The target is the protein NO VEIN domain-containing protein from Enterobacteriaceae.

Target sequence: MPPDKEVGFLGEKFIYEQEVSYAIKNGIPVSEVEWVSQSDPQSPYDIKSVRITPNGKQEYFIEVKSSRSMNESNIYISSRQVKFFQENESNSLLKFVTFISNTQVDTVQEYSLKQLMNEFELSPIKFKLKKLKQ

Starting minibinder sequence: YLILVLRPKKNRRRGGLEDLTEEERAEEERQTREIEKDEDAYYAKNPRANAAEDGPHNLKMLAEYLAQQAAAQ

A model of the two together, with the target as the first chain:
């Protein structure tokens, strides 16, 4: 059972399918929901989606984080992802997917950057120094 | 690059520090390793991004963290 490599993929797939369902229900072309991380590993987010708001149709960027730890709610993120959320605060979300078993999703929690900063303590845990050619 | 953890403020722990179980440490390592892989690949293809944008951003985040630690003392 290779759960950790598949957990990230399965979490992204679950969220992608939720966004596709939303698009269908709201008459939004499915092509507007893009699973970007599959085609572009350079992307700071995983899924581009669309929401209907009182002010019209709005594009949203979603980062998916997945965990199998039922007792753990820690979220691991890069500073590059934080920067993206800071620059796109009004239309970006982090979705945290937990699994109850191999392939069964337990919960999906969604957070804006403001909610993350209010509900979590942010700590650096690892950084890598890279020597530049002088 | 810089990898961070977001720890819930409503966690059952009191001091904000907690010992992870062996399974939780393994999960942390697996998730951080995935991030490291992506960051290594990104900066291999985008070496100028580190100096122009991401380096200053990382330094700001570390400075804010250190300021928080100093205030807590």

All structures and binding effects here are predicted rather than measured, and could be mistaken.

## Candidate 1

Changing binder Arg48 to Glu and Asn50 to Tyr is expected to enhance affinity. Asn50 has no stable partner, whereas the tyrosine reaches target Lys130 and Leu132. Position 48 makes no lasting contact in either form, so the added aromatic surface is the likelier contributor, though it is not tested alone. Both substitutions enter the template, the best design so far.

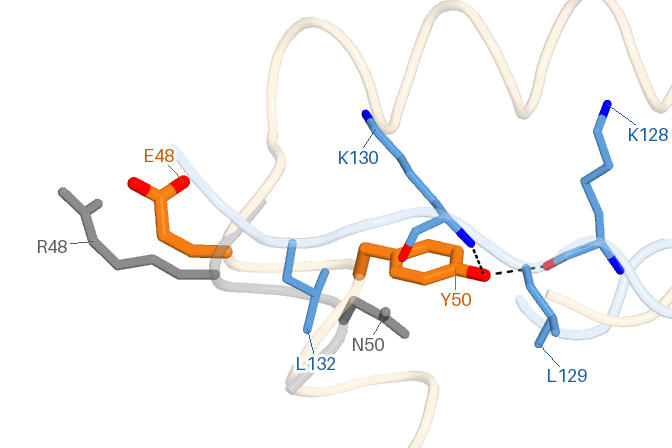
Asn50 to Tyr and Arg48 to Glu, with target Lys130 and Leu132; old side chains are gray, new ones orange and target residues blue. These views use one predicted model apiece and draw its polar contacts as dashes; some don't hold up in repeat predictions, and the text doesn't count them.

## Candidate 2

Leu4 to Lys with Tyr50 to Leu is computed to be unfavorable. In the binder's strand, Lys4 keeps the backbone hydrogen bond to target Ile77 but loses leucine's contacts with Ser78, Ser79 and Pro124, and puts a charge beside nonpolar Leu122. In the second helix, Leu50 no longer reaches target Leu132. Either loss could matter, and the template stands.

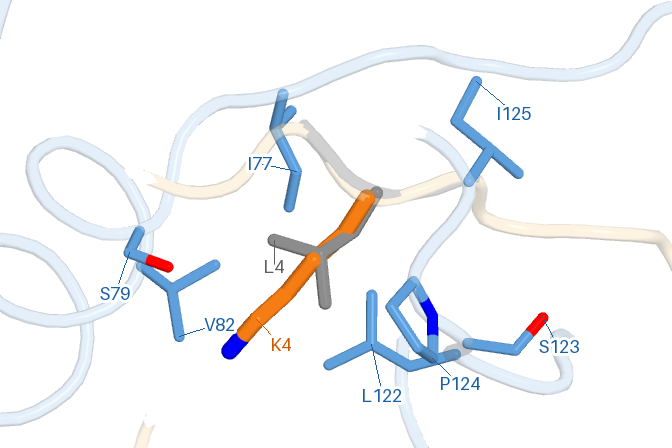
Leu4 to Lys, with target Ile77, Ser79, Leu122 and Pro124.

## Candidate 3

Arg7 to Lys and Leu62 to Met leave predicted affinity about the same. Lys7 retains the backbone pairing with target Glu121 but drops the hydrogen bond to Ser123, which therefore seems dispensable. Methionine, also nonpolar, takes over leucine's contact with target Phe127. Neither substitution is kept.

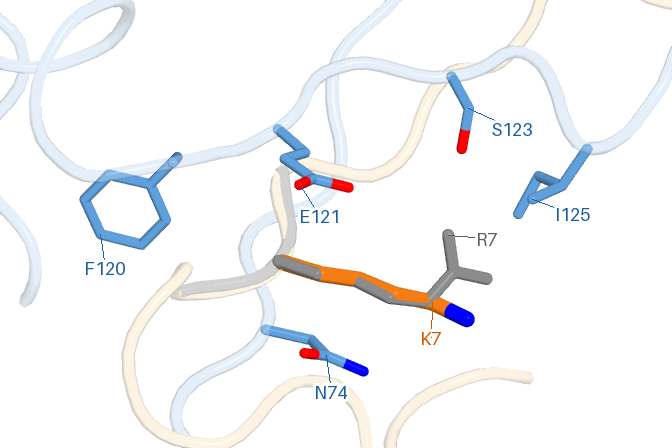
Arg7 to Lys, with target Glu121 and Ser123.

## Candidate 4

Together, Leu2 to Met, Arg7 to Gln and Lys9 to Leu are computed to be neutral. Met2 preserves the contacts with target Ser79 and Phe127. Gln7 gives up the bond to target Ser123, and Leu9 cannot reproduce lysine's hydrogen bonds to the backbone of target Met117 and Asn118. Backbone pairing survives at each position, which may explain the tolerance. The template is unchanged.

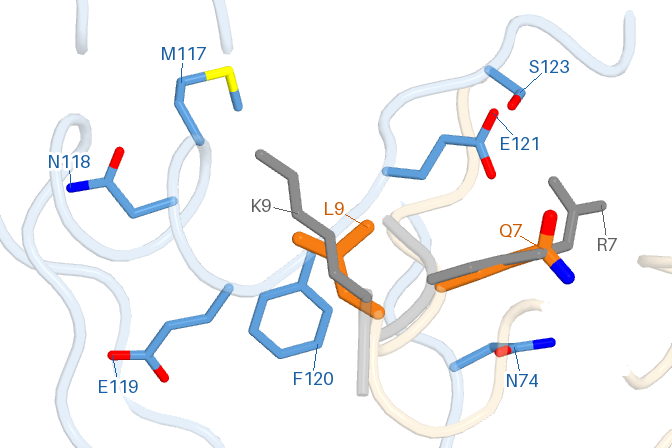
Lys9 to Leu and Arg7 to Gln, with target Met117, Asn118, Glu121 and Ser123.

## Candidate 5

In the second helix, His57 to Phe and Asn58 to Asp are computed to be favorable. Phe57 forfeits histidine's hydrogen bond to the backbone of target Ser79, but stays against Ser79 and Lys83 and extends to Gln86. Asp58 forms a hydrogen bond with target Ser79, which asparagine only grazes. The pair may divide the work, with the ring covering surface and the carboxylate satisfying the serine. Both join the template.

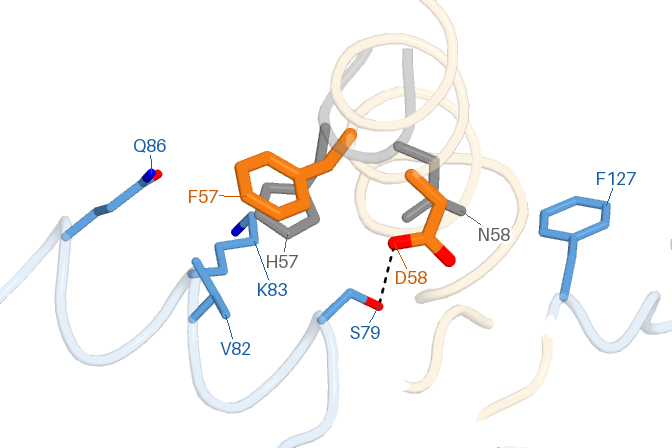
His57 to Phe and Asn58 to Asp, with target Ser79, Lys83 and Gln86.

## Candidate 6

Glu28 to Met, Thr32 to Ala and Glu34 to Lys, all in the first helix, are expected to enhance affinity. Met28 loses a hydrogen bond to target Tyr76 but lies across both that ring and Ile125. The smaller Ala32 withdraws from target Tyr76, and position 34 remains at the fringe of target Lys5. Better nonpolar coverage is a plausible cause, although no substitution is isolated. All three are carried forward.

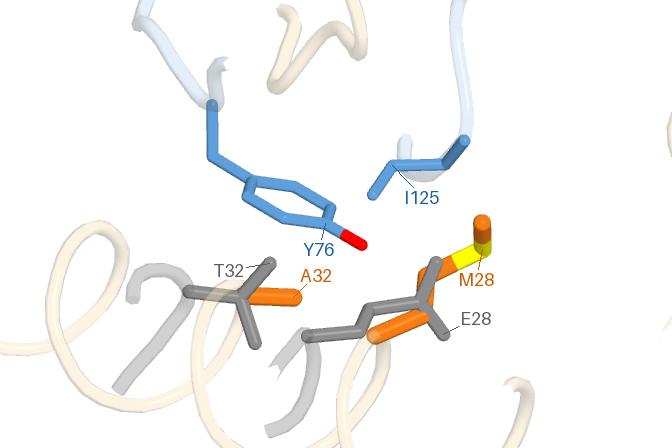
Glu28 to Met and Thr32 to Ala, with target Tyr76 and Ile125.

## Candidate 7

Combining Val5 to Leu, Glu36 to Lys and Tyr42 to Thr is expected to reduce affinity. Leu5 keeps valine's partners. Reversing the charge at position 36, however, removes salt bridges to target Lys126 and Lys128, a likely cost. Thr42 gains a backbone hydrogen bond with target Gln42 but lacks tyrosine's reach to Arg80. The template is retained.

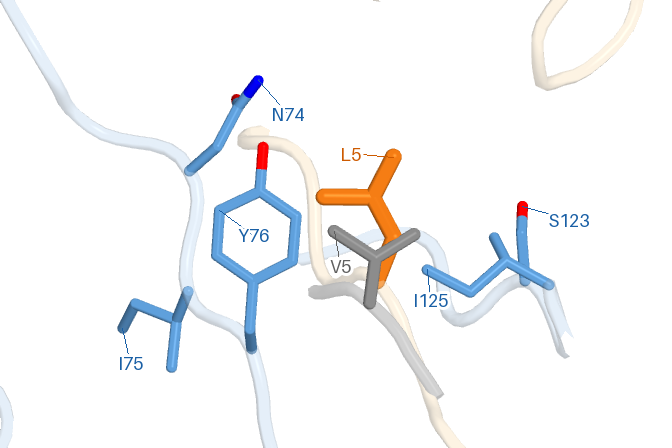
Val5 to Leu, with target Asn74, Tyr76 and Ile125.

## Candidate 8

Met28 to Tyr, Tyr42 to Phe and Ala51 to Gln are computed to be strongly unfavorable, and are dropped. Each keeps its target neighbors: Tyr76 and Ile125 for position 28, Gln42 and Arg80 for 42, and Leu132 for 51. Elsewhere, binder Glu36 loses its salt bridge to target Lys128, but the contacts do not explain so large a decline.

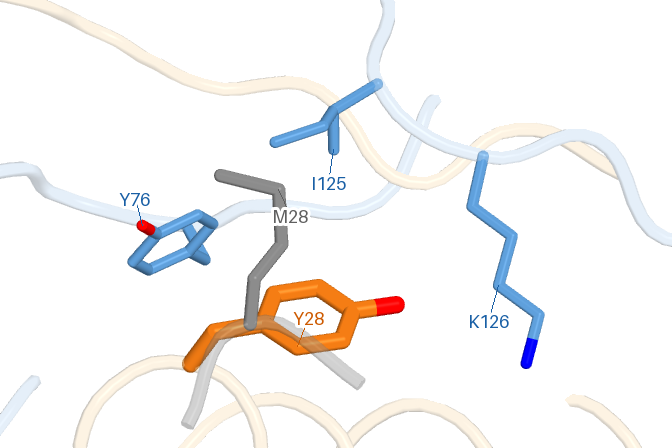
Met28 to Tyr, with target Tyr76, Ile125 and Lys126.

## Candidate 9

With Leu6 to Phe, Asp38 to Glu and Phe57 to Leu, affinity is expected to be sharply reduced. Binder Leu6 sits among target Ile75, Ile77, Leu116, Phe120 and Leu122. Phenylalanine trades the side-chain contact with Ile75 for Met117, perhaps because the ring fits this hydrophobic site poorly. Leu57 loses touch with target Lys83 and Gln86, another possible cost, while position 38 stays peripheral. None is adopted.

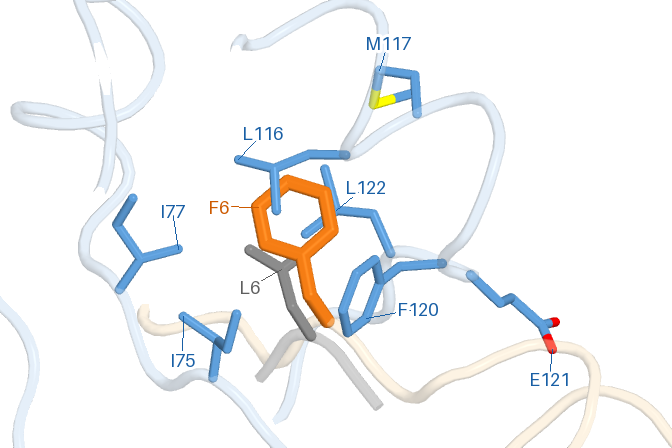
Leu6 to Phe, with target Ile75, Leu116, Met117, Phe120 and Leu122.

## Candidate 10

Arg7 to Asn with Gln31 to Leu is computed to be highly unfavorable. Asn7 still pairs with the backbone of target Glu121, and Leu31 still meets target Tyr76. Binder Met28 slips away from target Ile125, but little else changes, so the size of the effect is unexplained. The template stays.

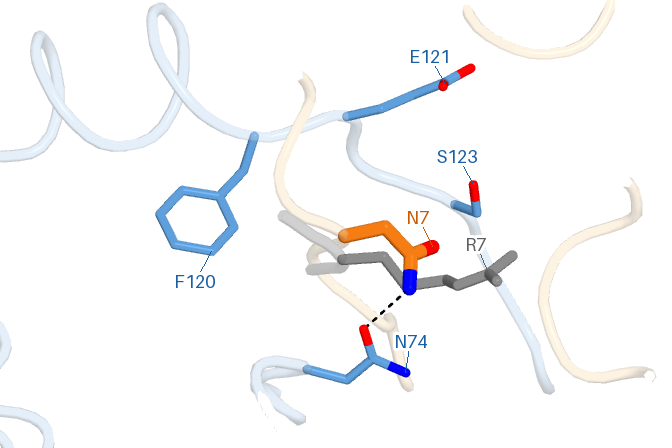
Arg7 to Asn, with target Glu121 and Ser123.

## Candidate 11

Glu24 to Asn, paired with a return of Lys34 to Glu, is expected to reduce affinity. Asn24 removes a negative charge close to target Glu72, which would ordinarily help. Glu34 loses a marginal contact with target Lys5, and binder Leu62 parts from target Phe127. These shifts give no clear cause, and neither substitution is kept.

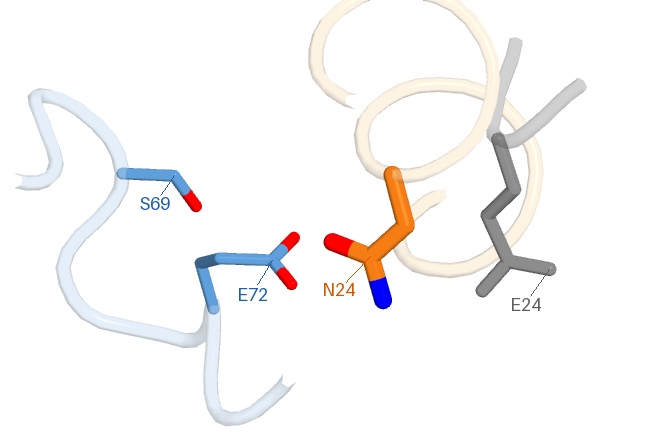
Glu24 to Asn, with target Ser69 and Glu72.

## Candidate 12

Changing Leu4, Pro8 and Tyr65 each to Phe is computed to be unfavorable. Phe4 keeps leucine's partners and adds target Val82. Phe8 exchanges target Ser73 for Glu119, and Phe65, lacking the hydroxyl, loses target Ser123. Crowding at position 4 or the loss of proline's rigidity may also contribute. The template is unchanged.

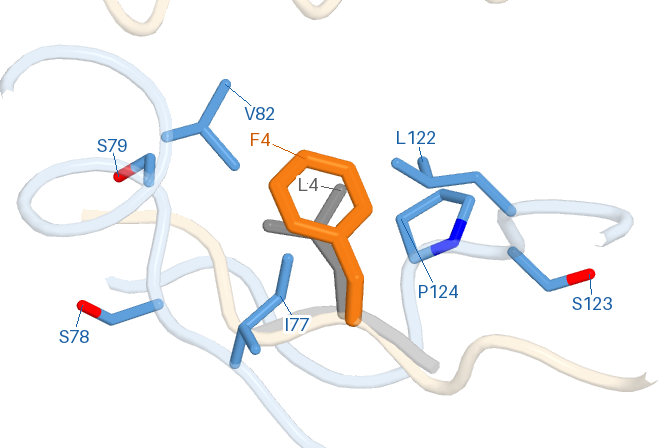
Leu4 to Phe, with target Ser79, Val82, Leu122 and Pro124.

## Candidate 13

Pro8 to Leu and Asp54 to Leu are expected to reduce affinity. Leu8 touches target Ser73 and Phe120 as proline does, though it constrains the backbone less. Leu54 cannot replace aspartate's salt bridge to target Lys83 and finds no other partner. That is the most visible loss, although the effects are not separated. Both are set aside.

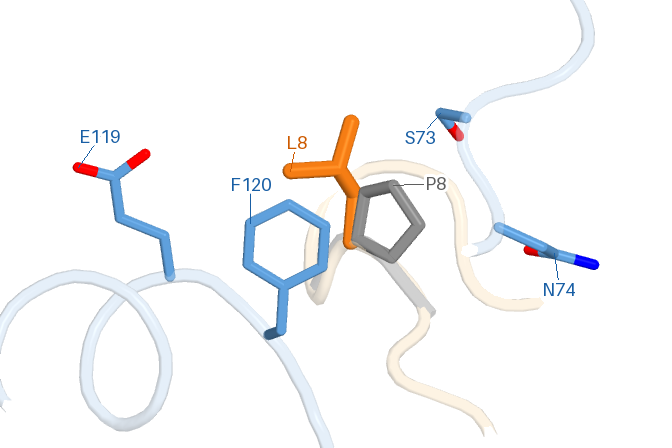
Pro8 to Leu, with target Ser73 and Phe120.

## Candidate 14

For Glu36 to Asp, Asp38 to Pro and Lys45 to Glu, the computed effect is strongly unfavorable. The shorter Asp36 keeps the salt bridge to target Lys126 but not to Lys128. Positions 38 and 45 only skim target Gln42 before and after. Proline may distort the first helix, since it cannot donate a backbone hydrogen bond. The template stands.

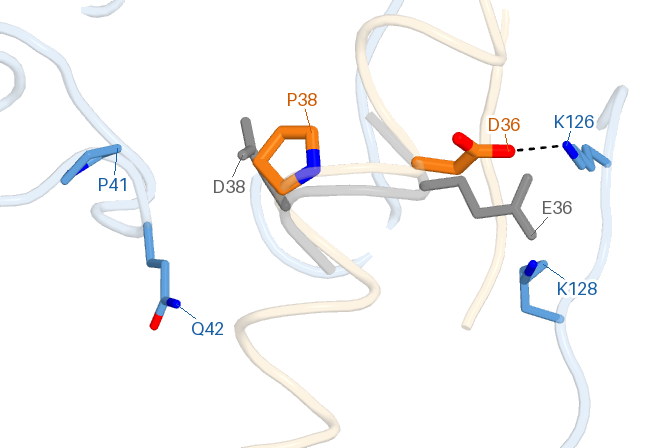
Glu36 to Asp and Asp38 to Pro, with target Pro41, Gln42, Lys126 and Lys128.

## Candidate 15

Glu36 to Met with Leu62 to Phe is expected to reduce affinity, and is not kept. Met36 lies along target Lys126 and Lys128 but has no charge to pair with them, while Phe62 maintains contact with target Phe127. Alongside the lysine and aspartate variants, this suggests position 36 benefits from both negative charge and length, though each variant comes with other substitutions.

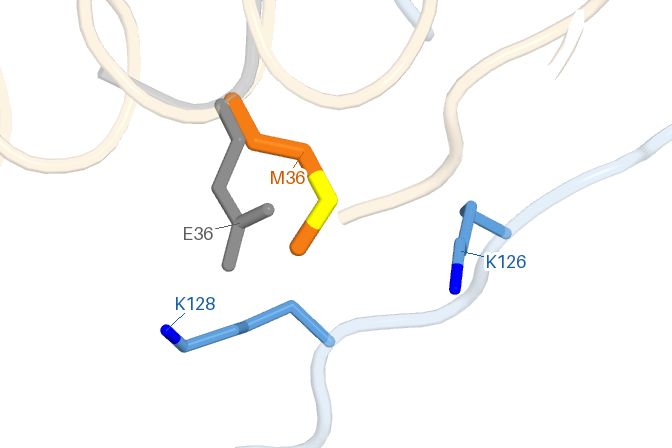
Glu36 to Met, with target Lys126 and Lys128.

## Candidate 16

Leu2 to Thr and Tyr50 to Phe are computed to be unfavorable. Thr2 preserves the backbone bonds to target Ser79, but its short side chain meets Pro124 instead of that serine, which both leucine and methionine cover. Phe50 loses target Leu132, as Leu50 does, hinting that tyrosine's full reach is useful. The template is retained.

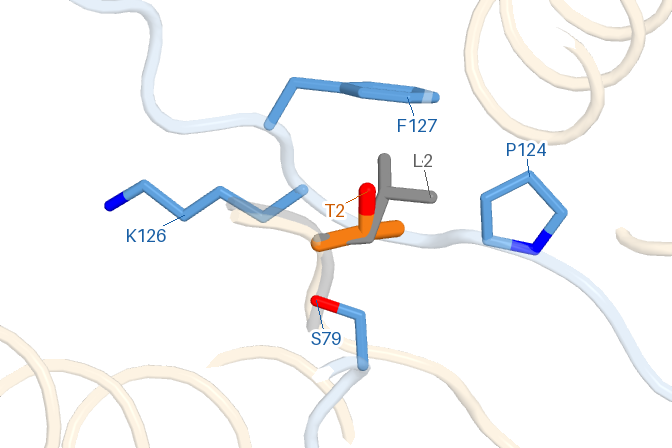
Leu2 to Thr, with target Ser79, Pro124 and Phe127.

## Candidate 17

Glu24 to Pro, Asp54 to Ser and Leu62 to Tyr are expected to reduce affinity greatly. Ser54 loses the salt bridge to target Lys83, as does neighboring binder Glu53. Tyr62 shifts from target Phe127 to Pro124. Pro24 removes the like charge near target Glu72 but may strain the helix. Any of these could contribute, and none is adopted.

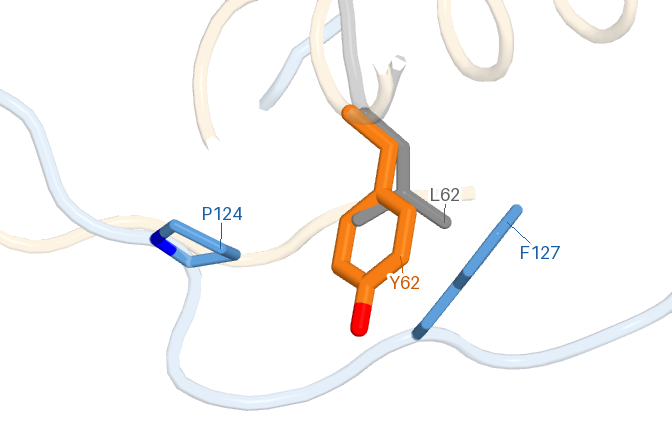
Leu62 to Tyr, with target Pro124 and Phe127.

## The resulting design

Candidate 6 is the best overall, computed to be far more favorable than the start, with a confidently predicted interface. It carries Met28, Ala32, Lys34, Glu48, Tyr50, Phe57 and Asp58.

Final sequence: YLILVLRPKKNRRRGGLEDLTEEERAEMERQARKIEKDEDAYYAKNPEAYAAEDGPFDLKMLAEYLAQQAAAQ

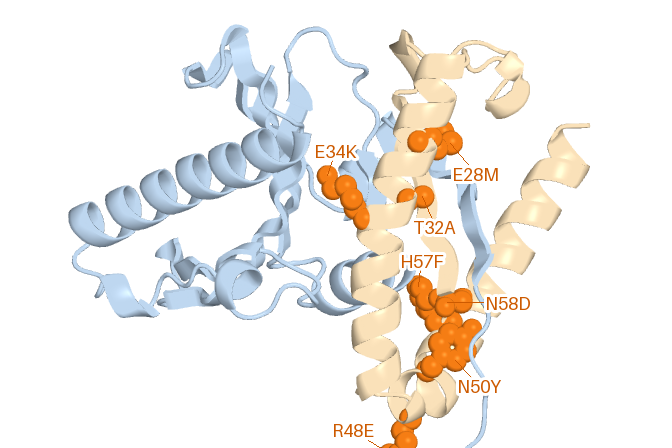
The final complex, with the target pale blue, the binder pale orange and side chains that differ from the start as orange spheres.

## What this target wants from a binder

The predictions favor a strand, binder residues 1 to 7, whose backbone pairs with target segments Ile75 to Ser79 and Glu121 to Lys128. Its preferred side chains are aliphatic: leucine or methionine at 2, and leucine at 4 and 6. Position 7 tolerates arginine, lysine or glutamine, and proline is favored at 8.

On the helices, the models favor methionine at 28 against target Tyr76 and Ile125, tyrosine at 50 reaching target Leu132, phenylalanine at 57 over target Lys83 and Gln86, and leucine or methionine at 62 beside target Phe127. Binder Asp58 hydrogen bonds to target Ser79. Other binder acids meet the target's basic residues: Glu36 with Lys126 and Lys128, Glu39 with Arg80, Asp40 with Lys128 and Lys130, and Glu53 and Asp54 with Lys83.

The predictions disfavor replacing Glu36 or Asp54, putting lysine at 4, adding aromatic bulk at 4, 6, 28 or 62, and introducing proline into the first helix. Because every candidate combines substitutions, these preferences for individual positions remain inferences.